Scientist: The starting design is a nanobody against the archaeal large ribosomal subunit protein eL19, with each chain numbered sequentially.

Target: MMSLKAQRRMAAEILKCGENRVYFDPYLIEEIKMAITRDDIRSLIKDGLIKKNYKKGISNYRKNLRHQRKKRGLARGLGKRKGKRTARTPKKEAWMKRIRAQRRELKKLRDRKQITIANYRKLYKNAKGGMFNSVAQMNRYIKEKGLLKRGR

Starting nanobody: QVQLQESGGGLVQAGGSLTLSCAVSGLTSRNYAIGWFRQAPGKEREFVAAISLRFGLTYYTDSVKGRFTISRDNAKNTVFLQMNSLKPEDTAVYYCAAARFALRRFIEDPDNADYWGQGTQVTVSS

Co-folded model of the target and the binder:
């Protein structure tokens, strides 16, 4: 019995797609069996009776799920941190974050008149010199040394 | 514009013969089936016979096989239905119809026809 193999091959060549993407309308099977020449196949394609199916797409579901997890701060555990800390966060960048936070706090204390201008300048130099690792440590030092002014 | 015009109907005695013609104009593609349907008074329109214009494939309902022959004249764009050994139950209005899609869809549901003619009366007396 005649098969549709030759017709499918011809259609795939004309449509420039894989044979598995060639669609034959099931109701047209008898007519397609009678299509012997490439001109027959071209006419059937022109009229939309033989078609090219859409390509199977690559799903982006897992990509989107991973993106949403990272947006929420997930998937950031030690198993996901495979490089050295300095490769992930440059030493200079880490220091800049620390120093900027300390300077912001010192400006607030100065502007609220909770430290003298002289102590502000001294603490600013000490922060630049790396005396404090955090804002919390700096504030403890200020309190411990009695540098806070009463009121204002 | 596609137009179908039937002719050849009339009155004939049982056992007699008629030839129906369907003149077809306005088709821009040969990927059509031309078919004959009939409707007796008080009954639904039913498929009789069809021919594929491109490939010449023919189909007949069981009740007319061996008695009716569908053919076409490519030069005249005309489809013929030769009806032999006519019976009183063949009495109906015969319609020519055209469909772009698969012949089987056309056979299964007459509402799938794209174009219809006006019909011609065939009456078979006993």

How does it sit?

Colleague: It lies on a mostly helical, acidic patch. In CDR1, Ser29 and Asn31 hydrogen-bond to target Asp47. In CDR2, Arg54 pairs with target Asp40, while Phe55 and Leu57 cover target Glu31 and Met34. CDR3 spans target Asp25, Tyr27, Leu28, Asp47 and Leu49. All structures and binding effects here are computed and would need experiments to confirm them.

Scientist: The first trial makes Ser52Phe in CDR2, with Ala102Gly and Arg104Lys in CDR3. Ser52 grazes target Glu31, Ala102 rests on target Tyr27 and Leu28, and Arg104 lies against that tyrosine. Is complex formation favoured or disfavoured?

Colleague: Favoured, by prediction, so this becomes the current lead. Phe52 packs against target Leu28 and Glu31, Lys104 stays on Tyr27, and Gly102 makes only faint contact. The binder's Leu103 backbone gains a hydrogen bond to Glu31, though Arg105 loses its salt bridge to target Asp25. The ring may fill spare space while glycine lets the loop settle, but their effects can't be separated.

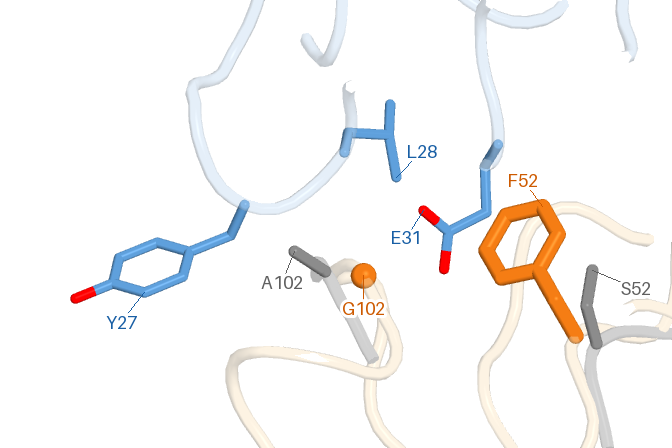
Ala102Gly and Ser52Phe near target Tyr27, Leu28 and Glu31, with old side chains gray, new ones orange and target residues blue. The close-ups each come from a single predicted structure, whose polar contacts are dashed; some don't hold up in repeat predictions, and the text doesn't count them.

Scientist: Next come Phe55Val, Gly102Glu and Arg105Phe. Phe55 covers target Glu31, Met34, Ala35 and Asp40, Gly102 skims Tyr27, Leu28 and Glu31, and Arg105 leans on Tyr27. Do they improve binding?

Colleague: No, predicted binding is far worse, and no reliable pose emerges. Valine may be too small to replace the ring, and glutamate would bring negative charge near target Glu31.

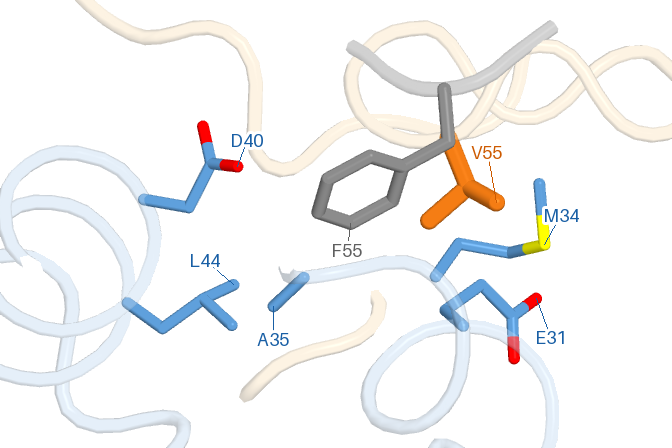
Phe55Val overlaid on the earlier pose, with target Glu31, Met34, Ala35, Asp40 and Leu44.

Scientist: Take Phe52Pro, Arg54Phe and Lys104Met. Phe52 touches target Leu28 and Glu31, Arg54 bonds to Asp40 and Ser43, and Lys104 lies on Tyr27. Are they expected to enhance or reduce affinity?

Colleague: They're expected to reduce it sharply, and the placement is uncertain. Phenylalanine can't form arginine's salt bridge, and proline could distort CDR2.

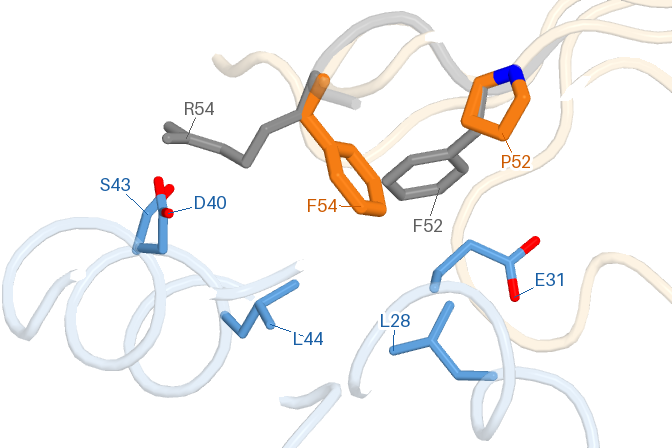
Arg54Phe and Phe52Pro overlaid on the earlier pose, with target Leu28, Glu31, Asp40, Ser43 and Leu44.

Scientist: Asp109Phe and Ala113Leu change CDR3 residues with no steady target contact. Is the complex favoured?

Colleague: Yes, it's predicted to be, and this is now the current lead. Phe109 packs on target Tyr27, while Leu113 stays off the interface. The binder's Arg105 regains its salt bridge to Asp25, though Phe52 leaves Leu28. Trading an acid for a ring plausibly suits an acidic patch with an exposed tyrosine, but Leu113 could contribute indirectly.

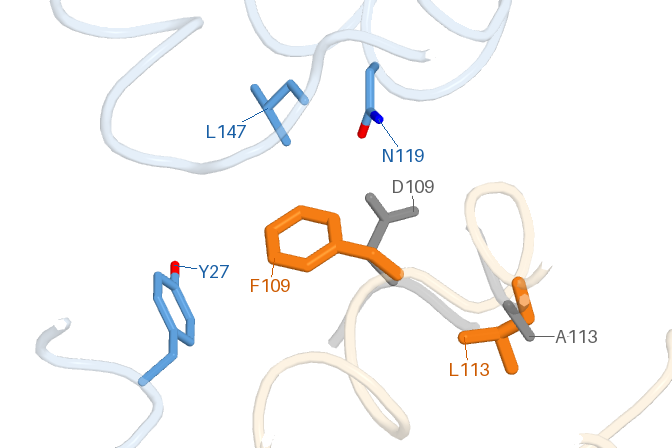
Asp109Phe and Ala113Leu, with the old binder overlaid on the new pose, and target Tyr27, Asn119 and Leu147.

Scientist: What about Asn31Tyr and Gly102Arg? Asn31 hydrogen-bonds to target Ser43 and Asp47 and touches Leu49, while Gly102 still skims the surface. Does binding improve?

Colleague: No, it's modelled as much worse, with no dependable pose. Tyrosine probably can't reproduce asparagine's compact hydrogen bonding, and arginine may not fit where glycine sits.

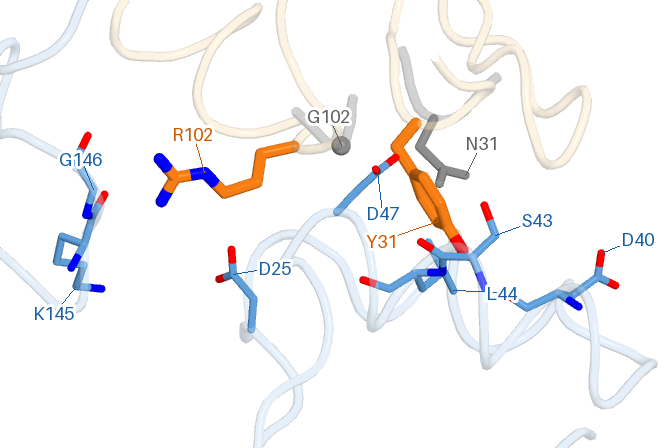
Asn31Tyr and Gly102Arg overlaid on the earlier pose, with target Asp25, Asp40, Ser43, Leu44 and Asp47 among those drawn.

Scientist: Now Leu57Ile, Arg105Thr and Phe109Tyr. Leu57 rests on target Glu30 and Glu31, Arg105 pairs with Asp25, and both Arg105 and Phe109 touch Tyr27. Enhancing or reducing?

Colleague: Expected to be strongly reducing. Thr105 loses the salt bridge and hardly reaches target Tyr27. Tyr109 moves to target Asn119, Lys122 and Leu147, and Ile57 shifts to Glu31 and Met34. The loosened hold around Tyr27 is a likely cause.

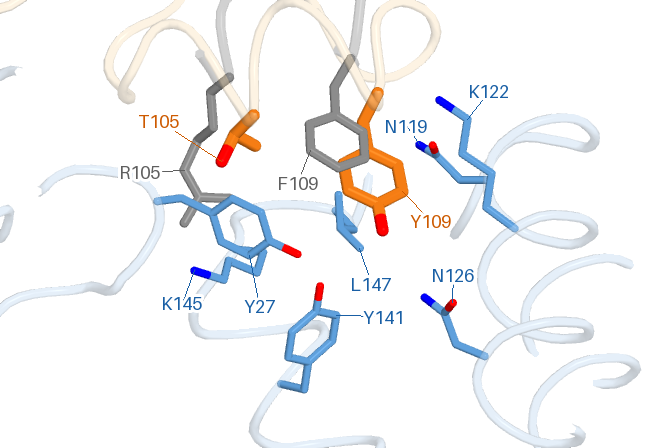
Phe109Tyr and Arg105Thr, with target Tyr27, Asn119, Lys122 and Leu147 among those drawn.

Scientist: Arg105Lys and Phe109Ile alter that same pair on target Asp25 and Tyr27. Is complex formation favoured or disfavoured?

Colleague: Disfavoured, in the prediction. Ile109 still touches Tyr27, but Lys105 only brushes it and misses Asp25. The binder's Arg100 also loses its salt bridge to target Asp47. Charge alone seems insufficient at 105, where arginine's reach and flat end may matter.

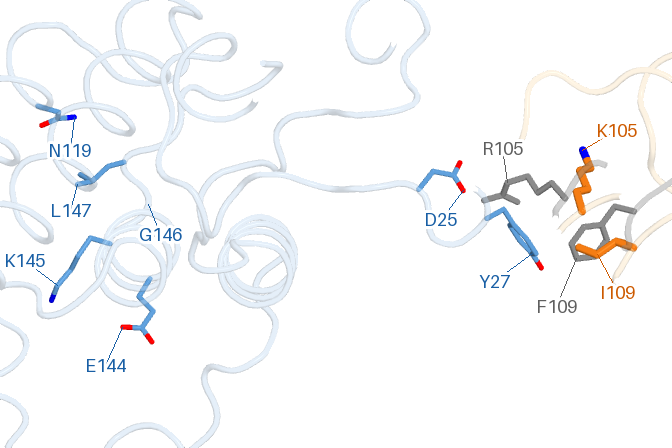
Arg105Lys and Phe109Ile, with target Asp25, Tyr27, Asn119 and Leu147 among those drawn.

Scientist: Consider Ile34Val in CDR1, with Phe101Leu and Glu108Lys in CDR3. Ile34 has no steady contact, Phe101 now just grazes target Leu28, and Glu108 grazes Tyr27. Do they improve binding?

Colleague: Yes, predicted binding improves, making this the current lead. Lys108 hydrogen-bonds to target Tyr27 and packs against it, while Val34 and Leu101 make no lasting contact. Replacing an acid with a base should suit this surface, though the pose also shifts, so lysine can't take sole credit.

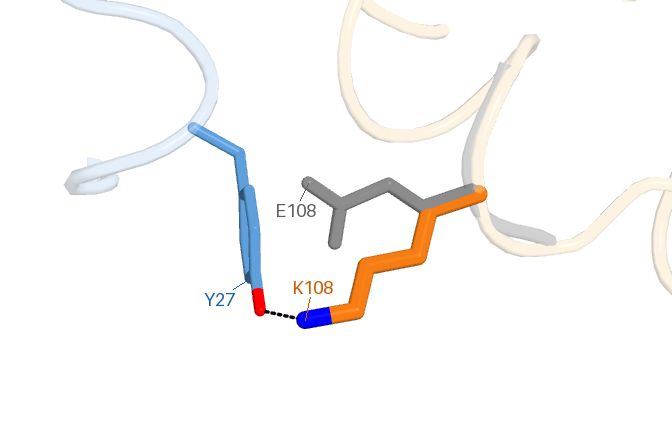
Glu108Lys beside target Tyr27.

Scientist: Then Phe55Met and Arg100Asn. Phe55 now spans target Glu31, Met34, Ala35, Asp40 and Leu44, and CDR3's Arg100 pairs with Asp47. What's expected for affinity?

Colleague: It's expected to fall. Met55 lets go of target Glu31 and Leu44, and Asn100 offers Asp47 a hydrogen bond in place of the salt bridge. Narrower coverage and lost charge could both contribute.

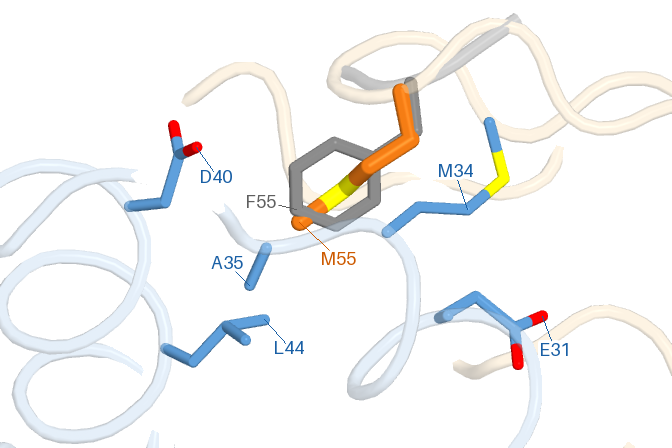
Phe55Met with target Glu31, Met34, Ala35, Asp40 and Leu44.

Scientist: Suppose Phe55Tyr and Arg100Asn replace those same residues, while Phe109Ile replaces the ring on target Tyr27. Is the complex favoured?

Colleague: It's computed to be heavily disfavoured. Tyr55 loses target Asp40 and Leu44, Asn100 merely touches Asp47, and Ile109 leaves the target. The added hydroxyl may fit poorly, but several regions loosen together.

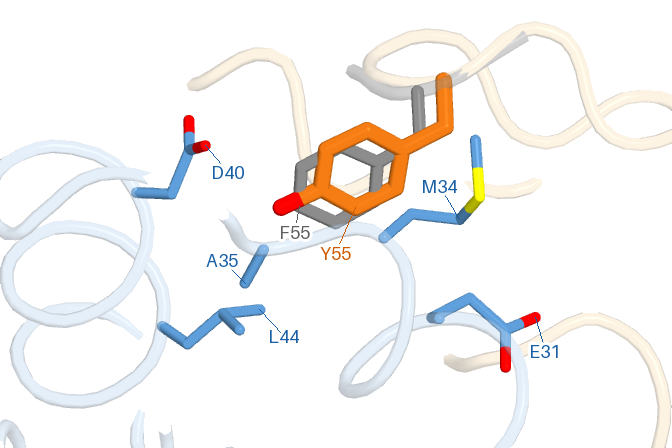
Phe55Tyr with target Glu31, Met34, Ala35, Asp40 and Leu44.

Scientist: How about Leu57Thr and Leu103Met? Leu57 lies on target Glu30 and Glu31, and Leu103's backbone bonds to Glu31. Does binding improve?

Colleague: No, the prediction is far worse. Met103 keeps the bond and adds packing on Glu31, but Thr57 touches only target Met34, and the binder's Lys108 loses Tyr27. Leucine may cover the glutamates' carbon stems better than short threonine.

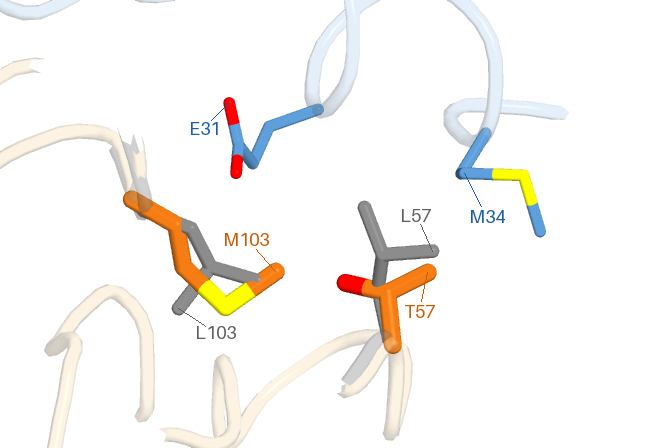
Leu57Thr and Leu103Met, with the old binder overlaid on the new pose, and target Glu31 and Met34.

Scientist: Next are Ser29Thr, Leu57Gln and Arg100Val. Ser29 and Arg100 both hold target Asp47, and Leu57 covers those glutamates. Enhancing or reducing?

Colleague: Expected to be greatly reducing. Thr29 preserves its hydrogen bond, but Val100 loses contact and Gln57 scarcely touches target Glu31 and Met34. The binder's Lys108 again leaves Tyr27. The missing salt bridge and thinner packing probably both cost.

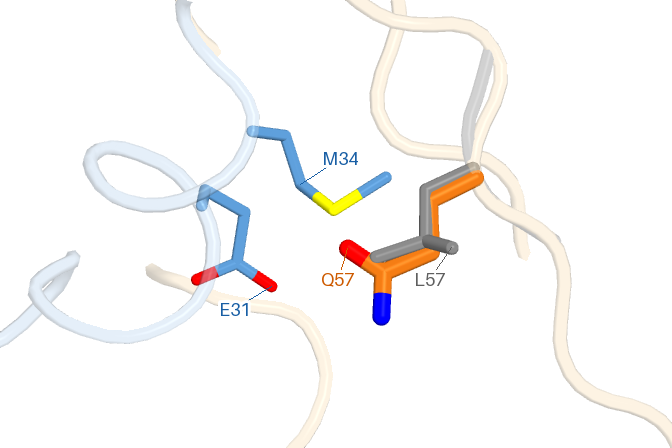
Leu57Gln, with the old binder overlaid on the new pose, and target Glu31 and Met34.

Scientist: Take Ser29Arg, Gly102Lys and Arg105Leu. Ser29 bonds to target Asp47, Gly102 skims Leu28 and Glu31, and Arg105 holds Asp25 and Tyr27. Favoured or disfavoured?

Colleague: Strongly disfavoured by prediction, with no trustworthy pose. Leucine can't pair with Asp25. Long side chains of either charge at 102 have accompanied a lost pose, suggesting crowding, though always alongside other mutations.

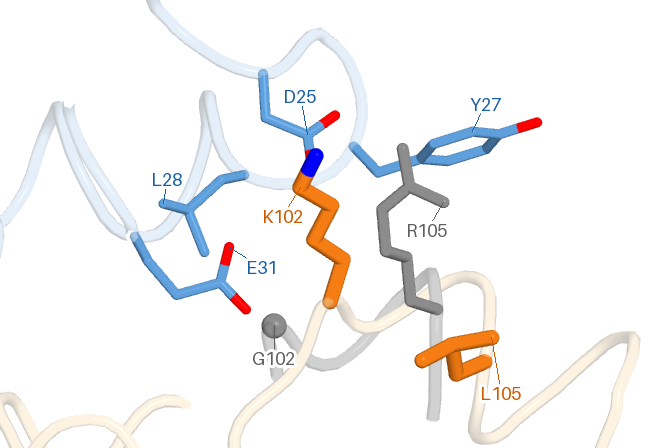
Arg105Leu and Gly102Lys overlaid on the earlier pose, with target Asp25, Tyr27, Leu28 and Glu31.

Scientist: Phe52Ser and Phe109Asn replace the rings on target Glu31 and Tyr27, respectively. Do they improve binding?

Colleague: No, modelled binding is much worse. Ser52 only grazes Glu31. Asn109 hydrogen-bonds to Tyr27, but Lys108 loses its own bond there. The binder's Leu101 and Leu103 gain packing, apparently too little to replace the rings.

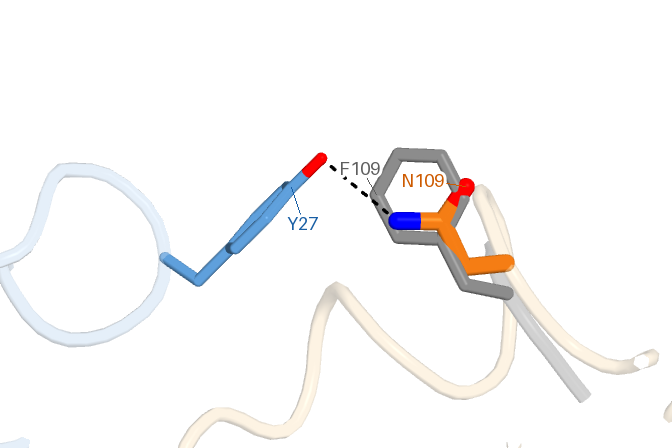
Phe109Asn beside target Tyr27.

Scientist: And Phe52Ser with Lys104Arg and Lys108Glu? Phe52 rests on target Glu31, and both lysines lie on Tyr27, with Lys108 hydrogen-bonded to it. What's expected for affinity?

Colleague: A large drop is expected. All three restored residues make only faint contact, the pose shifts, and the binder's Arg100 loses its salt bridge to target Asp47. That supports the replaced residues as a group, without ranking them.

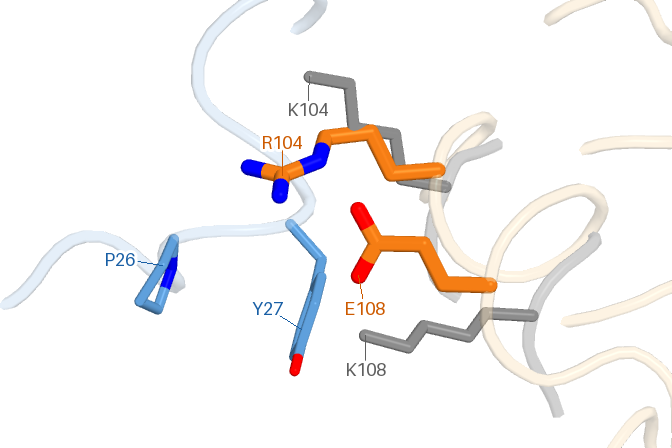
Lys108Glu and Lys104Arg beside target Pro26 and Tyr27.

Scientist: Which design is best overall?

Colleague: The current lead, carrying Ile34Val, Ser52Phe, Phe101Leu, Ala102Gly, Arg104Lys, Glu108Lys, Asp109Phe and Ala113Leu. It's predicted to bind far better than the start, with moderate confidence in the interface.

Final nanobody: QVQLQESGGGLVQAGGSLTLSCAVSGLTSRNYAVGWFRQAPGKEREFVAAIFLRFGLTYYTDSVKGRFTISRDNAKNTVFLQMNSLKPEDTAVYYCAAARLGLKRFIKFPDNLDYWGQGTQVTVSS

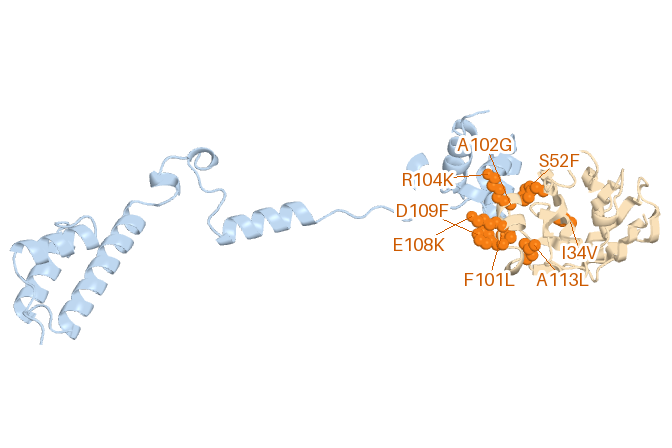
The final complex, with the target pale blue, the binder pale orange and side chains that differ from the start as orange spheres.

Scientist: So what does this target want from a binder?

Colleague: The predictions favour arginines at binder positions 54, 100 and 105, pairing with target Asp40, Asp47 and Asp25, and small polar Ser29 and Asn31 hydrogen-bonding to Asp47. They favour hydrophobic Phe52, Phe55 and Leu57 over the stretch around target Glu31 and Met34, with Leu103's backbone bonded to Glu31. Target Tyr27 is best surrounded by the binder's Lys104, Arg105, Lys108 and Phe109.

They argue against bulk at binder position 102, acids at 108 and 109, replacing those arginines, and smaller or more polar residues at the hydrophobic positions. Since the mutations came in groups, each individual preference remains an inference.